Side-chain replacements in a nanobody designed against urease subunit gamma

The target was urease subunit gamma from Ureaplasma parvum serovar 3.

Target sequence: MNLSLREVQKLLITVAADVARRRLARGLKLNYSEAVALITDHVMEGARDGKLVADLMQSAREVLRVDQVMEGVDTMVSIIQVEVTFPDGTKLVSVHDPIYK

Starting nanobody, numbered sequentially along the chain: AVQLQASGGGFVQPGGSLRLSCAASGFTFSYYGMGWFRQAPGKEREFVSAIDPGEAITYYADSVKGRFTISRDNSKNTVYLQMNSLRAEDTATYYCARQEAVVIFMFDRPEFYDVWGQGTQVTVSS

Nothing was measured in a laboratory, and every structure and outcome below is a computed prediction.

1. The first variant carried V102I, in CDR3. The original valine lay against target Y32, V36 and I80, and its backbone formed hydrogen bonds with the backbone of target strand residues I79 and Q81. The V102I variant was predicted to bind the target worse and was dropped, leaving the starting sequence as the working design. No reliable bound structure emerged, so contacts could not explain the loss. Isoleucine is only one carbon larger than valine, but these surroundings may not have accommodated even that.

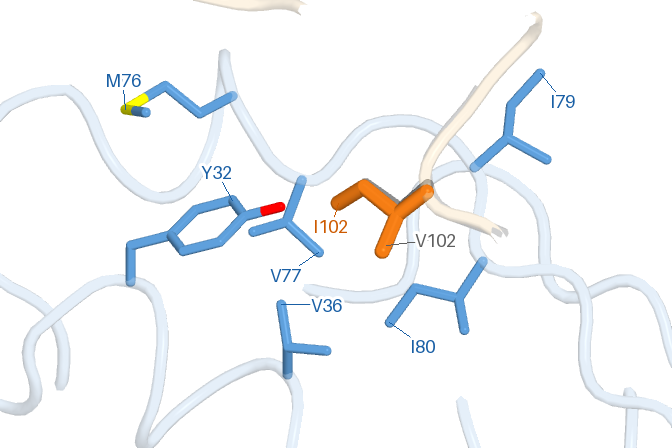
V102I, with the old side chain in gray, the new one in orange, and target residues including Y32, V36 and I80 in blue. In every panel, a dashed line is a polar contact in that particular model; only those that persist from model to model count as bonds in the text.

2. D52Y exchanged a short acidic side chain in CDR2 for a large aromatic one. The aspartate had rested against Y32, on a target helix. The D52Y variant lost predicted affinity, and the working design was unchanged. The tyrosine could not be placed with confidence. Although two aromatic rings can stack favorably, they need room to do so, and this position may have offered too little.

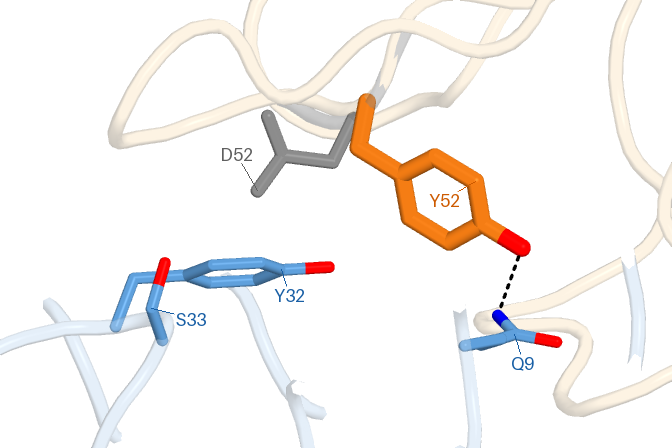
D52Y, shown with target Q9, Y32 and S33.

3. Y59S, also in CDR2, replaced a tyrosine that leaned on target helix residue Q9. The outcome of Y59S was a predicted loss of binding, so the tyrosine stayed. The modelled complex was too uncertain to assign new contacts. Serine retains a hydroxyl but has neither the reach nor the flat surface of the ring, and it plausibly fell short of the target glutamine.

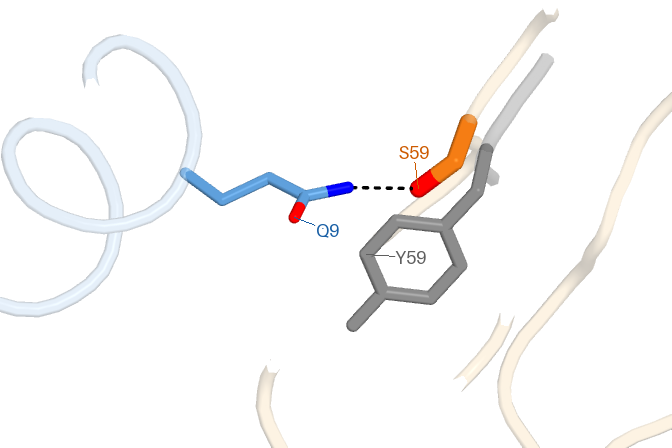
Y59S, shown with target Q9.

4. This variant combined E55G in CDR2 with F107E in CDR3. Binder E55 had no consistent contact with the target, whereas binder F107 lay against target helix residues L5 and Q9. The double variant was expected to bind worse and was set aside. It gave no dependable binding geometry. Putting a charge where a ring had met a leucine could have been costly, and glycine could have loosened CDR2, but the two effects were not separated.

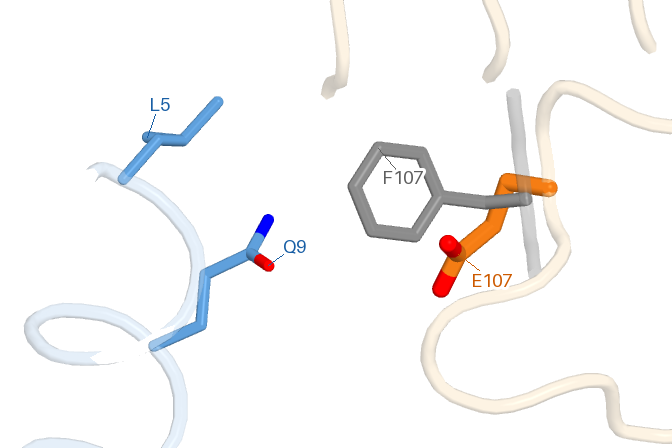
F107E, shown with target L5 and Q9.

5. I57Q put a polar amide in place of a CDR2 isoleucine that only grazed target S33. The I57Q variant lost affinity in the prediction and was not carried forward. Its position on the target was uncertain, and so slight an original contact did not explain the result. Isoleucine, which branches close to the backbone and favors extended conformations, may have helped to hold CDR2 in shape.

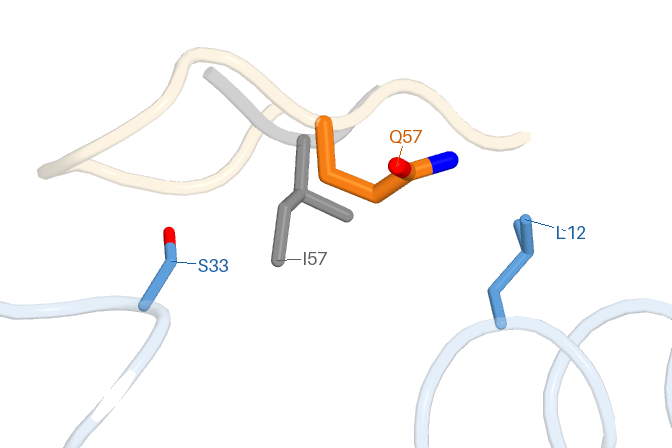
I57Q, shown with target L12 and S33.

6. V103L lengthened a CDR3 side chain that made only glancing contact with target Q81. The outcome of V103L was a slight gain in predicted binding, and this variant became the working design. The leucine brushed both Q9 and Q81 of the target, and binder A101 now also settled against target Q81. The extra reach may have improved the fit of the loop between the target's helix and strand.

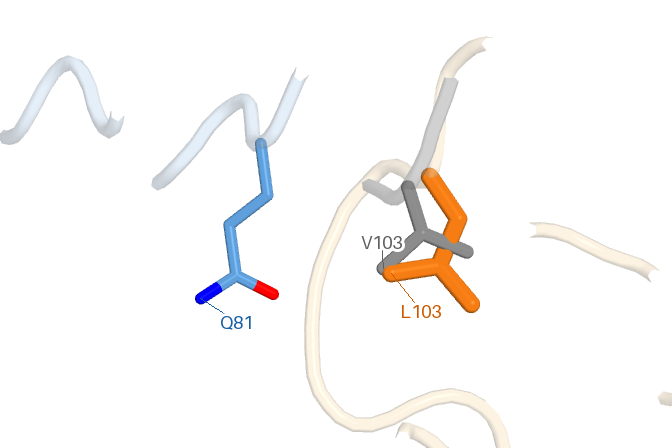
V103L, shown with target Q81.

7. M106N replaced a CDR3 methionine that, in the new working design, stretched across target strand residues Q81, V82, E83 and L92. The M106N variant was predicted to bind far worse and was discarded. No trustworthy arrangement of the complex was obtained. Methionine is long, flexible and nonpolar, well suited to covering a leucine and the carbon stems of polar residues. The shorter, polar asparagine probably could not cover the same surface.

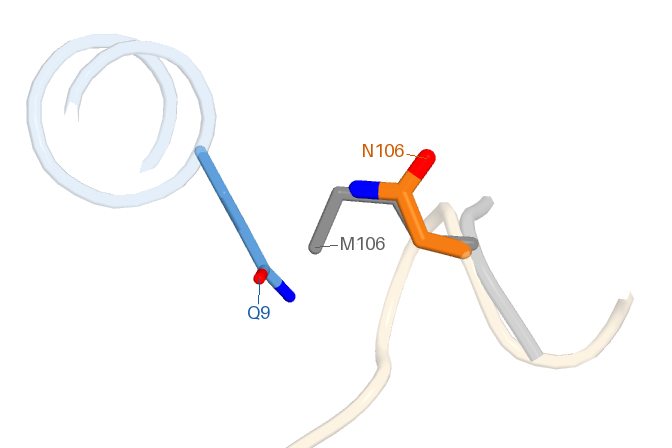
M106N, shown with target Q9 and with the earlier binder superimposed on the new pose.

8. P53Q in CDR2 and F112Q in CDR3 were made together. The proline had sat against target Y32, and the phenylalanine had lightly touched target Q81. This variant lost predicted affinity, and neither replacement was kept. Binder Q53 stayed against target Y32 and formed hydrogen bonds to it and to the backbone of target M76, while binder Q112 still skimmed target Q81. However, binder M106 lost contact with target V82, and binder F107 with target L5 and Q9. New hydrogen bonds must repay the cost of stripping water from polar groups, and these may not have offset the lost packing as well. Neither replacement could be blamed individually.

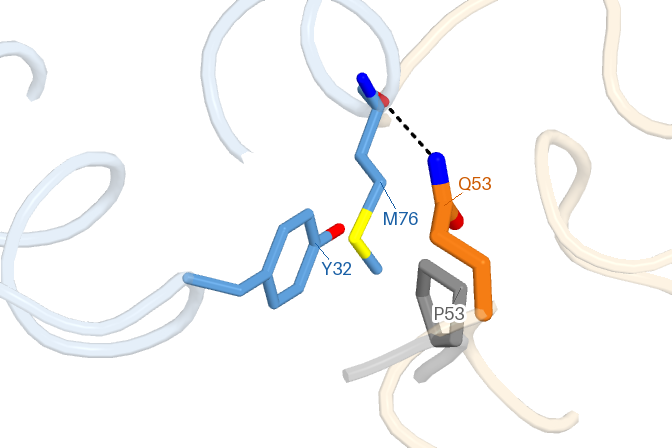
P53Q, shown with target Y32 and M76.

9. E55S removed the charge from a CDR2 position that had no lasting partner on the target. The outcome of E55S was no real change in predicted binding, and the working design retained glutamate. Serine likewise found no steady partner, although the backbone of binder L103 gained a hydrogen bond to target Q9. The glutamate side chain thus seemed dispensable. That made F107E the likelier cause of the loss in variant 4, though glycine can disturb a loop in ways that serine does not.

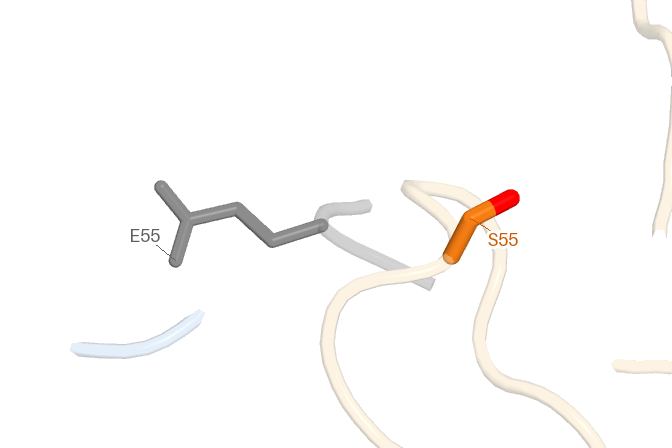
E55S, with the earlier binder superimposed on the new pose and no target residue near enough to draw.

10. Y31I replaced a CDR1 tyrosine that rested on target helix residues T75 and M76. The Y31I variant brought neither gain nor loss in predicted binding and was not adopted. Isoleucine touched the same target residues. Elsewhere, binder I57 and V102 gained contacts with target S33 and V77, respectively, while binder M106 lost target V82. An aliphatic side chain apparently served here about as well as the ring and its hydroxyl.

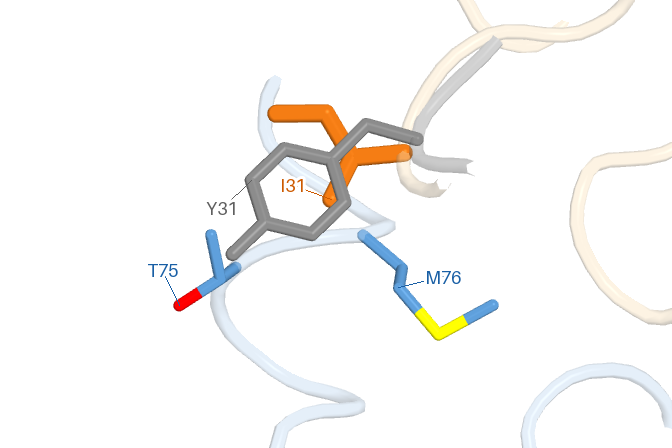
Y31I, shown with target T75 and M76.

11. This variant paired P53I with V102I. Both original residues touched target Y32, and the valine also met target V36 and I80. The double variant gained greatly in predicted affinity and became the working design, with V103L retained. Binder I53 remained against target Y32, while binder I102 kept the valine's contacts and backbone hydrogen bonds and also reached target V77. Binder D52 gained a hydrogen bond to target Y32, and binder F112 came to rest on target L92, although binder F107 lost target L5. The two isoleucines may have filled the space around target Y32 more completely. V102I alone had fared worse in variant 1, so either its effect depended on binder I53 or L103, or P53I outweighed it. P53I was not tested alone, and the credit belonged to the pair.

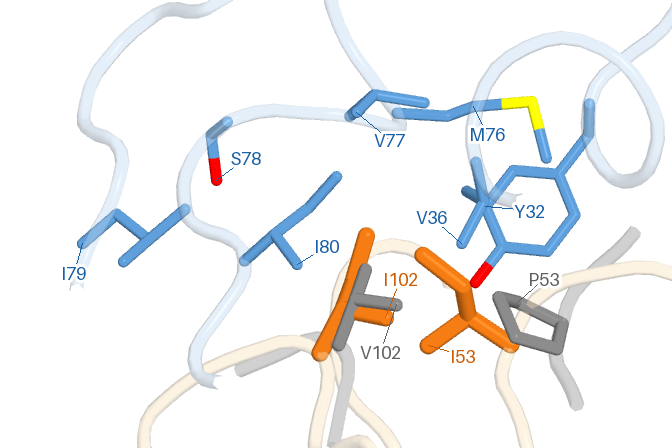
P53I and V102I, shown with target residues including Y32, V36, V77 and I80.

12. D52N replaced the aspartate, which now both touched and hydrogen-bonded to target Y32, with a neutral amide of similar size. The outcome of D52N was essentially unchanged predicted binding, and aspartate stayed in the working design. Asparagine made no persistent target contact. Binder Y31 gained contact with target M76, and binder F105 lost target K10. Neither the charge nor the hydrogen bond at binder position 52 seemed essential, at least with a side chain this small.

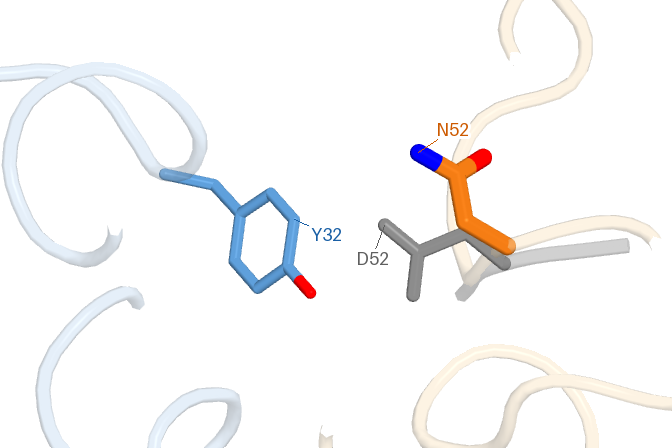
D52N, shown with target Y32.

13. D52W put the largest aromatic side chain in place of that same aspartate beside target Y32. The D52W variant was computed to bind far worse and was rejected. Tryptophan met target V36 instead of Y32. Binder Y31 and F47 gained contacts with target M76 and L5, respectively, and binder Y59 formed a hydrogen bond to target Q9, but binder F112 left target L92. Taken with D52Y and D52N, this suggested a size limit, with the bulky ring shifting the binder into a poorer fit despite the added contacts.

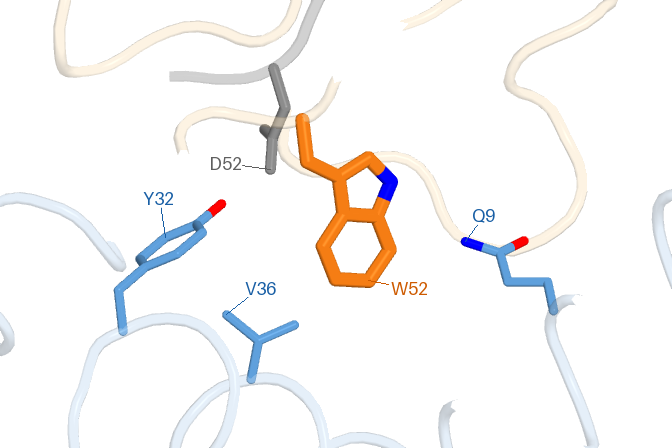
D52W, shown with target Q9, Y32 and V36.

14. F107Y added a hydroxyl to the CDR3 ring that lay against target Q9. The F107Y variant gained slightly in predicted affinity and became the working design. Tyrosine preserved the contact with target Q9 and added a hydrogen bond to it. This probably helped because the polar interaction came without sacrificing the ring, which the glutamate in variant 4 had removed.

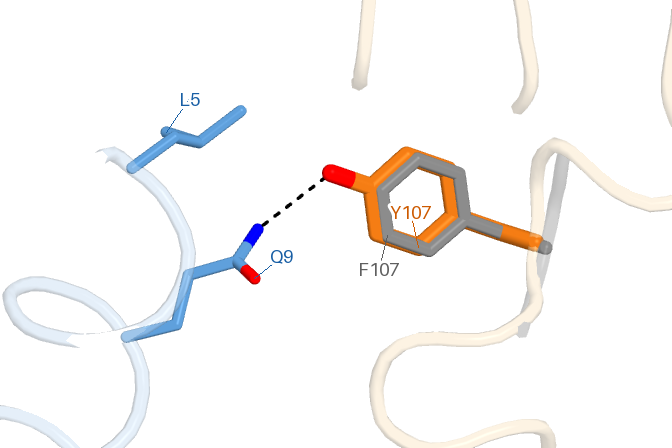
F107Y, shown with target L5 and Q9.

15. D52L was combined with I102V, a return to the starting valine. The aspartate had been hydrogen-bonded to target Y32, and the isoleucine had contacted target Y32, V36, V77 and I80. The outcome of the pair was a large predicted loss of binding, so the working design stood. Binder L52 had no stable target contact, and binder V102 kept its backbone hydrogen bonds but no longer reached target V77. Binder F105 lost target M44 and binder Y107 lost its hydrogen bond to target Q9, while binder F112 gained contact with target Q81. A poorly fitting leucine, a gap left by the smaller valine, or both could have been responsible.

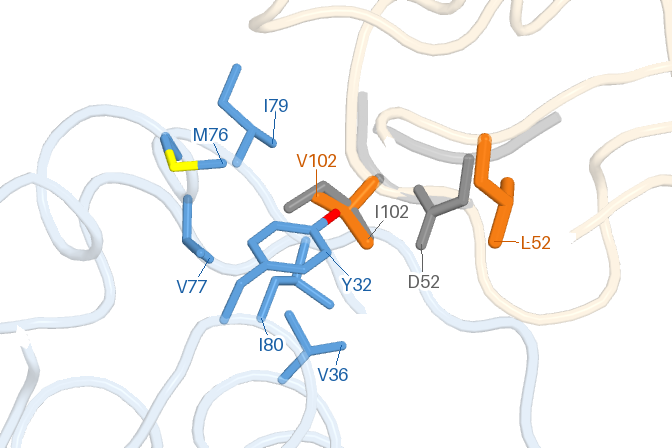
D52L and I102V, shown with target residues including Y32, V36, V77 and I80.

16. Y31W enlarged the CDR1 aromatic residue, which in this working design lay against target T75. The Y31W variant was predicted, with some doubt, to bind worse, and it was left out. Tryptophan still touched target T75 and binder I53 gained contact with target M76, but binder E100 lost a hydrogen bond to target Q81. The larger ring found no new partner and may have nudged the neighboring loops.

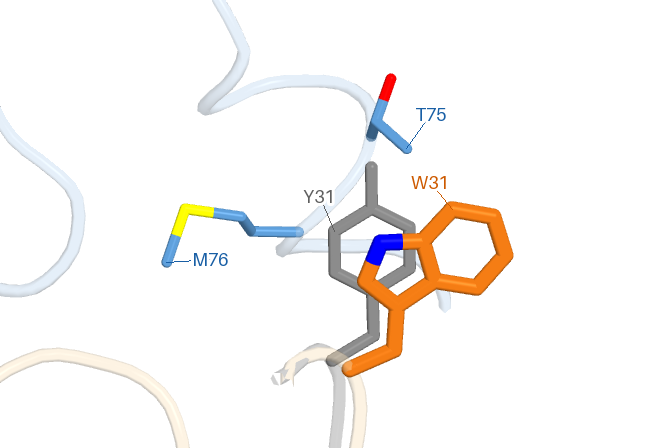
Y31W, shown with target T75 and M76.

The best design overall was variant 14, which carried P53I, V102I, V103L and F107Y. It was predicted to bind far better than the starting nanobody, and its interface was modelled with moderate confidence.

Final sequence: AVQLQASGGGFVQPGGSLRLSCAASGFTFSYYGMGWFRQAPGKEREFVSAIDIGEAITYYADSVKGRFTISRDNSKNTVYLQMNSLRAEDTATYYCARQEAILIFMYDRPEFYDVWGQGTQVTVSS

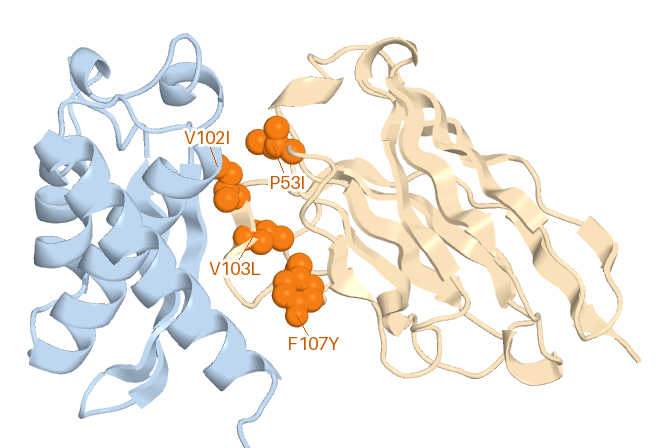
The whole final complex, with the target in pale blue, the binder in pale orange, and the side chains introduced by P53I, V102I, V103L and F107Y as orange spheres.

The predictions favored a binder whose CDR3 ran along the target's I79 to E83 strand and presented nonpolar side chains to the nearby helices. Binder I102 and I104 supplied the backbone hydrogen bonds, with I104 also touching target T40 and V82. Binder F105, which was never varied, lay among target R6, Q9, K10, I13, M44 and V82. Polar contacts completed the interface, including a hydrogen bond from binder E100 to target Q81 and a salt bridge from binder R109 to target E83.

Among the binder positions that were varied, the largest predicted gain came from isoleucines at 53 and 102 together, around target Y32. The predictions also favored a long nonpolar side chain at 106, a small polar one at 52, and retention of I57 and Y59. Leucine at 103 and a hydrogen-bonding ring at 107 each added a little, while 55 tolerated serine and 31 tolerated isoleucine. They argued against bulky rings at 52 and probably tryptophan at 31, against V102I alone in the starting sequence, and against trading the hydrophobic or aromatic side chains at 57, 59 and 106 for the polar ones tried there.